A histidine on one of the target's β-strands offers its backbone to a strand of the binder, joining the two proteins edge to edge. The target is a DUF1543 domain-containing protein from Prochlorococcus, possibly a single domain of it, and the binder is an 88-residue minibinder. Every structure and binding outcome described here is computed rather than measured.

Target sequence: MNLYLVVLGGKIKGGHIEMHDIRWVIGKNIESTIPKLKSEWIGNSLGLHIDSYKLIQFVDGYRIKLINRDKSKESYANKLWFINLGGYKTDEMLEQHHIEIVVATSAQEAKKKARSRWSQPIKQIHKDDHASIIHFQEYTVFLETDPQSRDDGMTPDWSGYWLIN

Starting binder: DPLFDYLSKFFEDSAGAEVVKVKDVIKIPLEDGKSVYFASVFIKHKGKLQKINAAVLSKNGKFEDIIQLYRFPGFISEEDIKKEIDEN

Predicted complex (target, then binder):
Amino acid sequence: MNLYLVVLGGKIKGGHIEMHDIRWVIGKNIESTIPKLKSEWIGNSLGLHIDSYKLIQFVDGYRIKLINRDKSKESYANKLWFINLGGYKTDEMLEQHHIEIVVATSAQEAKKKARSRWSQPIKQIHKDDHASIIHFQEYTVFLETDPQSRDDGMTPDWSGYWLIN
Amino acid sequence: DPLFDYLSKFFEDSAGAEVVKVKDVIKIPLEDGKSVYFASVFIKHKGKLQKINAAVLSKNGKFEDIIQLYRFPGFISEEDIKKEIDEN
């Protein structure tokens, strides 16, 4: 079983631009995730597409594994975090977003780590969103120390336009 | 609350979703009597709570259009969403 990060795009009734949906999803492969992605989409199913996806393997020197929730004992203080750093510019209509996946023990540590990786200057007011990941359905997200200390960053495994309607 | 009312109508009409809470509202003034309101919008859709980030255009004090919608991921349990809704 694999953990994917998937970027969806599509229309919502009454909206002038696309809604974008960034999702965690679990499957044996990316194709097997499509039924769940479609079922959880809140917009119009016609024209629903995948813009990009990434298999989440190595984050901050940890290998990401999915193990049965009943078999997980504990108790690493570290968690996998999704962080969205938002910024505004006074001369632009759209919010700017910087997205990171990090390993940290708290939301405060995760945000600090994500902020340290955002090297572009932000001139405006910031708004931050965060979510930790420990369990997902019957799985636990297990963080195994990687002897090679790998980190895949945020580069997608695939980008394009994949209609899944 | 005018923003809450506007977003409630939008999500009901667009997806049959109930807006439960609107939080973290930020107003950015623009030219010619326009402003953009950024907000965290908590909805209930098919019995499940979700968080949507929205940008809403206002002109001369009236909300007119949704110009940005994003749903960001998380392994957020419904309990985590309820906790965020209840925080001030």

That histidine is H20. Together with the target's I22, it hydrogen-bonds to the backbone of L69 and R71 in the binder's fifth strand. Each mutant is compared with the parent, the best design up to that point.

For F72R, the predicted binding verdict is unfavorable. The binder's F72 rests against the target's I22, F82, N84, H97 and I99, a largely nonpolar patch suited to an aromatic ring. The arginine mutant has no reliable pose, so its contacts are unknown, but burying a charge here is probably costly.

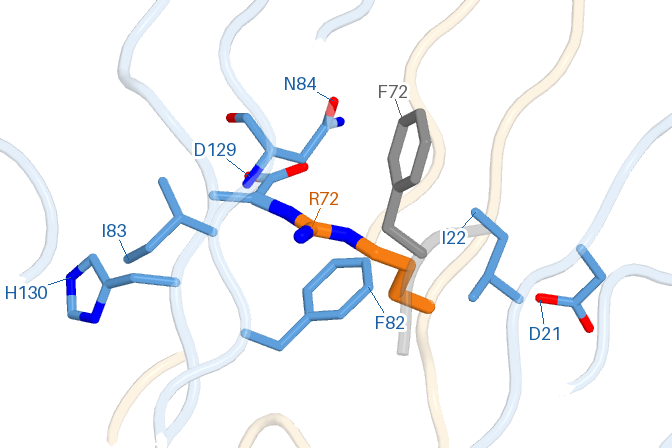
F72R near the target's I22, F82, N84 and D129, with the old side chain gray, the new one orange and target residues blue. In every panel, a dashed line is a polar contact in that particular model; the text goes by what most predictions agree on, which may be fewer bonds.

Introducing F72E should make binding weaker. Glutamate gives up the same ring and also leaves the placement of the binder uncertain. Since both charges fare worse, the patch appears to care more about nonpolar surface than about the sign of the charge.

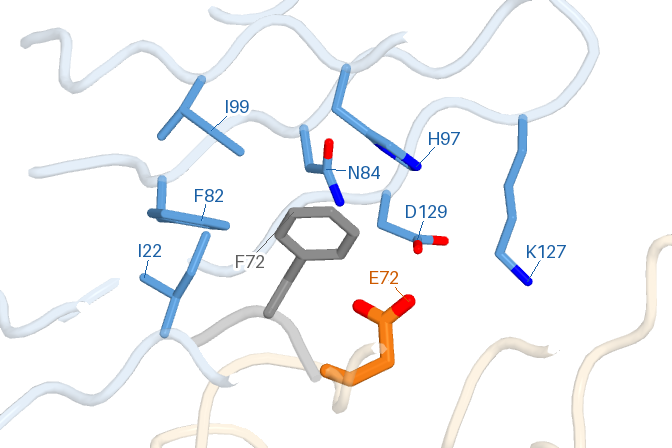
F72E with the target's I22, F82, N84, H97 and I99.

For the V36L mutant, predicted affinity stays about level with the parent. Valine and leucine alike only graze the target's M93 from the binder's third strand, so the extra carbon buys little. Elsewhere, the binder's Y70 reaches the target's H97, while the binder's S40 loses its hydrogen bond to the target's K127.

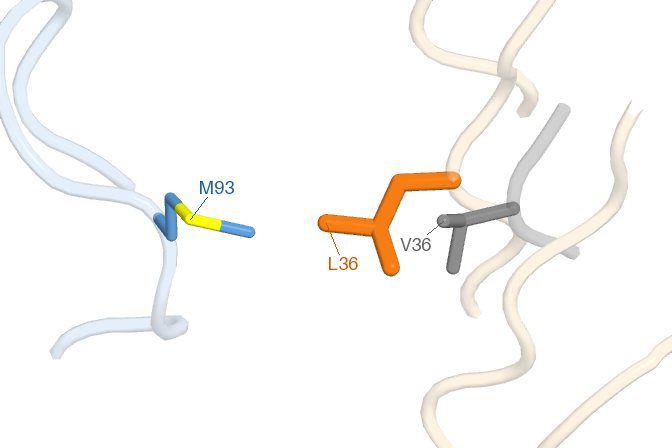
V36L beside the target's M93.

If F72P is introduced, the prediction is a large impairment. No dependable pose emerges. Proline removes the ring that covers the target's I22 and F82, and it also restricts the backbone and lacks an amide hydrogen. Distortion of the pairing strand may explain why it costs more than either charged residue.

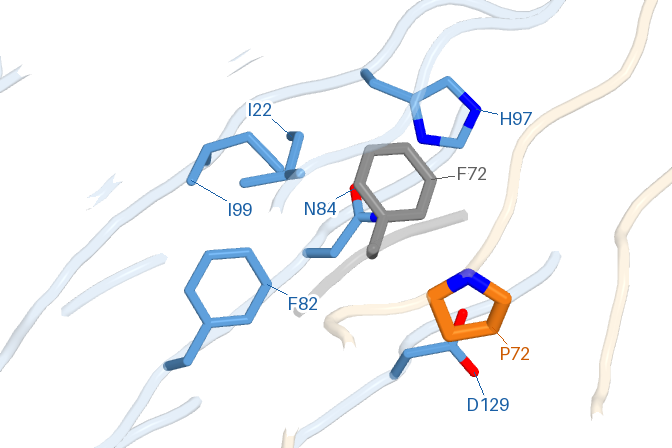
F72P with the target's I22, F82, N84, H97 and I99.

After S14D, the binder is expected to show near parity with the parent. This position in the first helix lies against the target's I12 and K13 with either side chain. Aspartate forms no salt bridge with that lysine, and the binder's N53 loses a hydrogen bond to the target's K127.

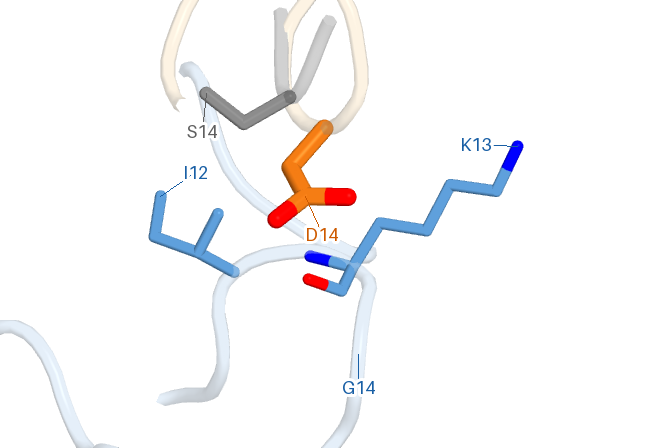
S14D beside the target's I12, K13 and G14.

Checked in silico, Q68L looks like a downgrade. The binder's Q68, on the fifth strand, leans on the target's L94 and E95 and hydrogen-bonds to the backbone of the latter. A leucine side chain cannot make that bond, which is a plausible cause, although the mutant's pose is too uncertain to confirm it.

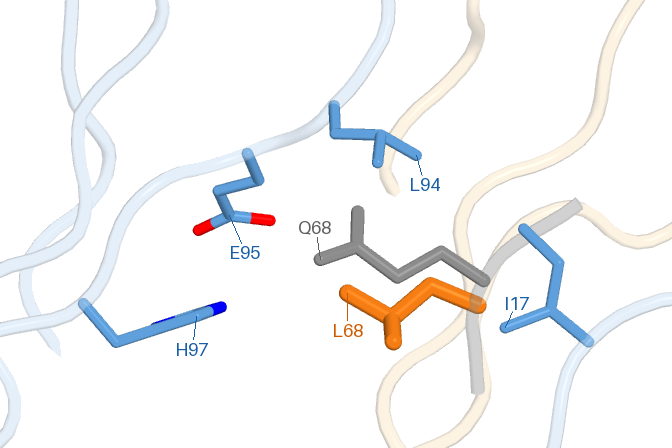
Q68L with the target's L94, E95 and H97.

Looking at I66V, the computed verdict is neutral. Isoleucine, earlier in the same strand, only brushes the target's H16, and valine is similarly distant from the target's G15 and H16. The lost carbon apparently contributes little, and the starting design remains the parent.

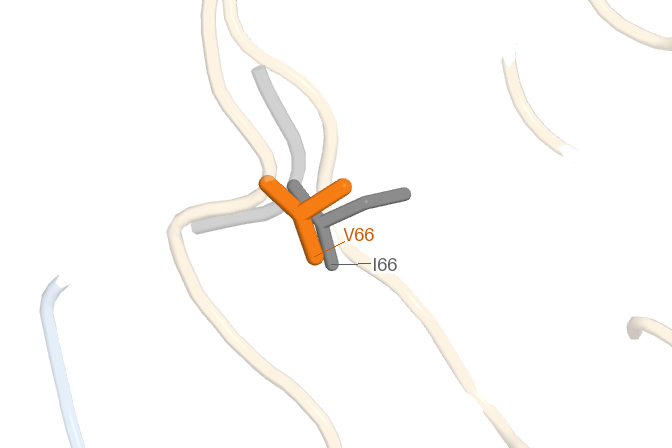
I66V, with no target residue close enough to be drawn.

Adding A15L to the binder should make binding tighter. Alanine in the first helix scarcely reaches the target's I42, whereas leucine settles against both I12 and I42 of the target. A longer aliphatic side chain probably fills open space between these two nonpolar residues. The binder's Y70 also gains a hydrogen bond to the target's E95, among other shifts. This mutant becomes the parent.

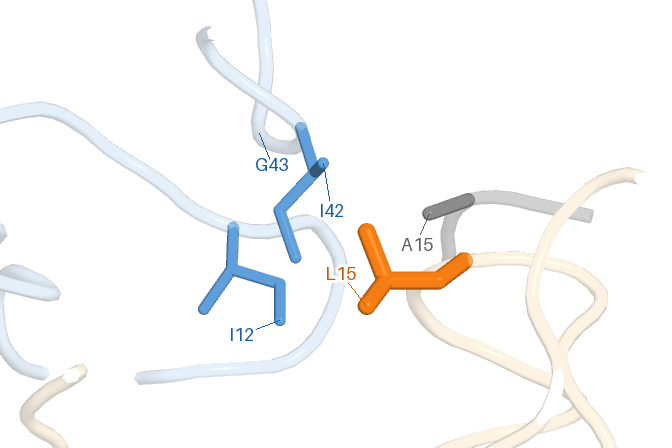
A15L with the target's I12, I42 and G43.

For the I26V mutant, modelled affinity holds roughly steady. In the current parent, this second-strand residue lies against the target's H126. Valine preserves both the contact and the β-branched shape that suits a strand, so the mutation is not enough to displace the parent.

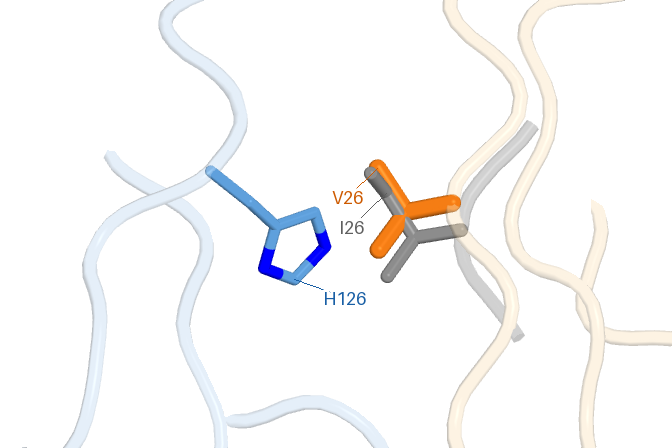
I26V beside the target's H126.

With I67A, the forecast for binding is essentially no change. The binder's fifth-strand isoleucine touches the target's M93 and L94, while alanine retains only a glancing contact with the leucine. Either that packing is worth little, or a new contact between the binder's L69 and the target's I17 offsets it.

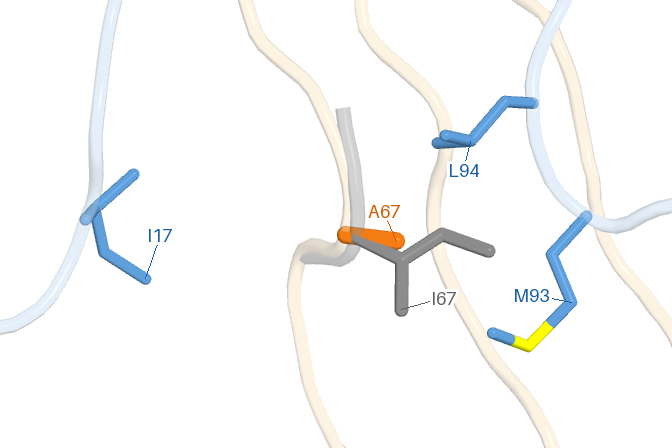
I67A with the target's I17, M93 and L94.

After N53S, predicted affinity is on a par with the parent. Asparagine in the fourth strand hydrogen-bonds to the target's K127 and D129, and the shorter serine keeps only the bond to the lysine. The binder's Y70 also loses touch with the target's E95 and H97. The contacts do not explain why these losses cost so little.

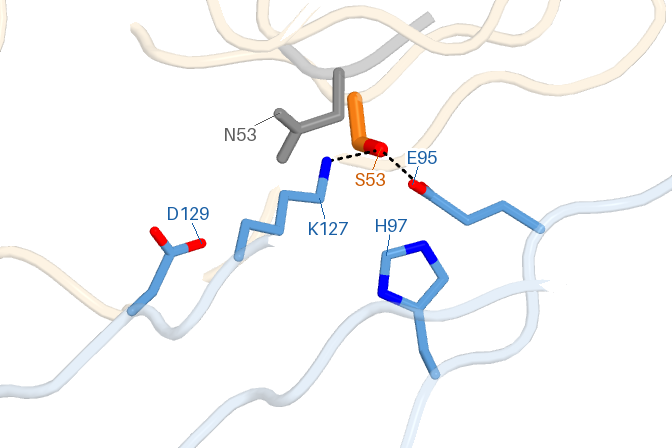
N53S with the target's K127, D129, E95 and H97.

Modelled together, D13S+L57V+L69M look like a wash. Binder position 13 remains at the fringe of the target's K13, and valine at 57 draws back from the target's M93. Methionine at 69 keeps leucine's contacts with the target's I12 and M19 and its backbone pairing with H20, and extends to the target's I17. Small gains and losses may cancel, but they cannot be separated. The A15L design stays the parent.

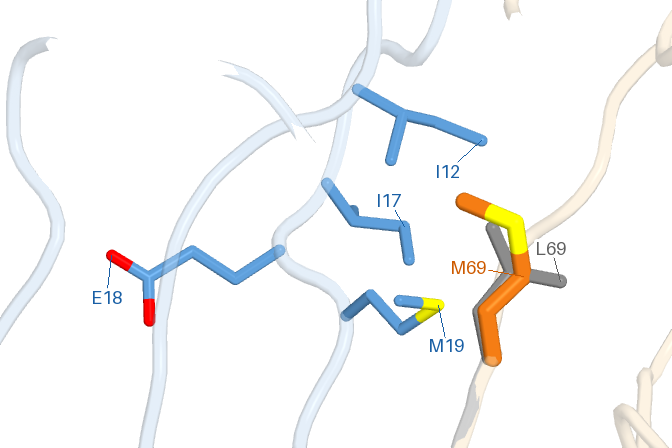
L69M with the target's I12, I17, E18 and M19.

For P73Y, the predicted verdict is favorable. In the parent, proline at the end of the fifth strand touches the target's F82. Tyrosine instead lies along the target's R23 and E40, and its backbone hydrogen-bonds to that of the target's I22. Replacing proline restores an amide hydrogen, so longer strand pairing is a likely benefit, along with the ring's packing against long charged side chains. The binder's R71 also no longer sits close to the like charge of the target's R23. This mutant is the new parent.

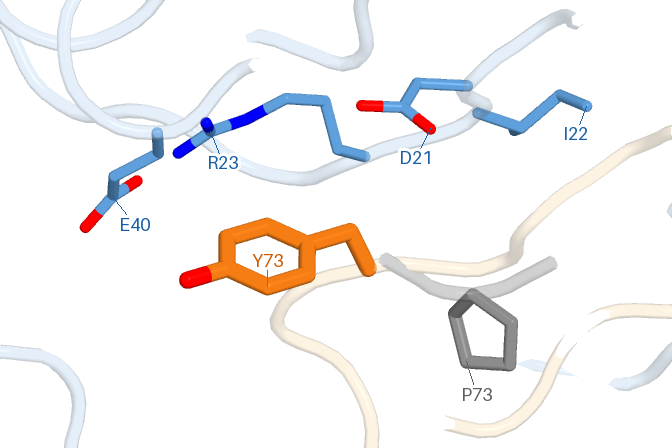
P73Y with the target's D21, I22, R23 and E40, the old binder laid onto the new pose.

Adding L30I+Y70R+F75I is expected to tighten binding. Isoleucine at binder position 30, in the second strand, makes firmer contact with the target's M93 than leucine does. Arginine at 70 keeps tyrosine's packing and hydrogen bond with the target's H97, gives up the target's H20 and E95, and bonds to the target's N84, a polar partner suited to its guanidinium group. In the following loop, isoleucine at 75 retains the target's I22, R23, W24 and F82 but loses L5. No single mutation can take the credit, and all three pass into the parent.

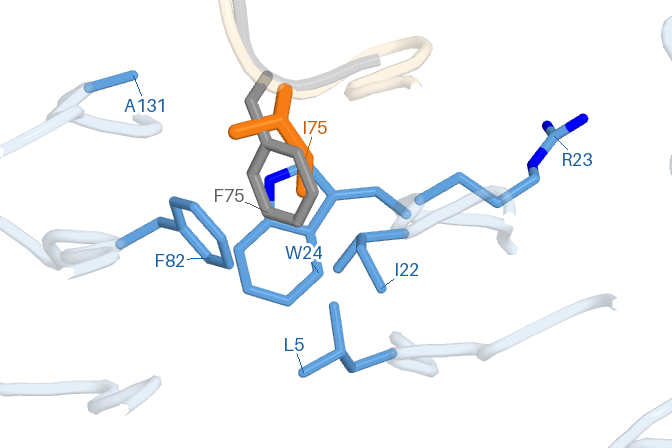
F75I with the target's L5, I22, R23, W24 and F82.

For the R71K mutant, predicted affinity falls. Lysine preserves the salt bridge to the target's D21, the contact with its I42 and the backbone pairing with its H20 and I22. However, it loses arginine's hydrogen bond to the backbone of the target's E40, and the binder's Y73 shifts its backbone bond from the target's I22 to D21. Charge alone seems insufficient, perhaps because the branched guanidinium can hold separate partners at once. The parent keeps R71.

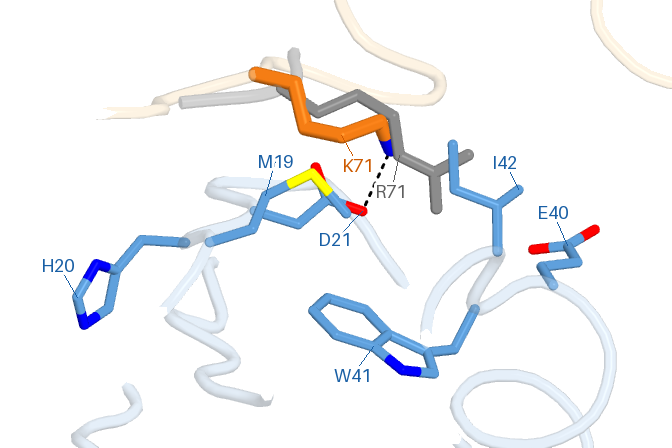
R71K with the target's H20, D21, E40 and I42.

The best design overall carries A15L+L30I+Y70R+P73Y+F75I. It is predicted to bind far better than the starting binder, and its interface is modelled with confidence.

Final binder: DPLFDYLSKFFEDSLGAEVVKVKDVIKIPIEDGKSVYFASVFIKHKGKLQKINAAVLSKNGKFEDIIQLRRFYGIISEEDIKKEIDEN

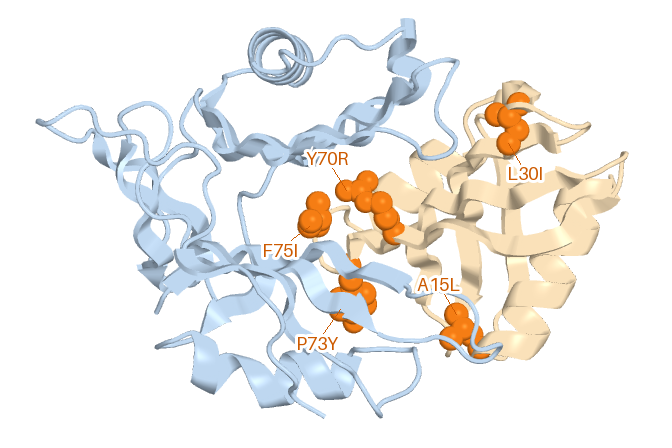
The final complex, with the target pale blue, the binder pale orange and side chains that differ from the start as orange spheres.

For this target, the predictions favor a binder strand that pairs with the target's H20 and I22, with binder positions 68 to 73 carrying the core of the interface. They favor a hydrogen-bonding glutamine at 68, a nonpolar residue at 69, arginine at 71 to engage the target's D21 and E40, phenylalanine at 72 against the target's I22 and F82, and tyrosine over proline at 73. Leucine at binder position 15 adds nonpolar packing on the target's I12 and I42. The binder's I30, R70 and I75 are supported only as a group, while positions 14, 26, 36, 53, 66 and 67 tolerate the mutations tried. The choices to avoid are a charge or proline at 72, leucine at 68 and lysine at 71.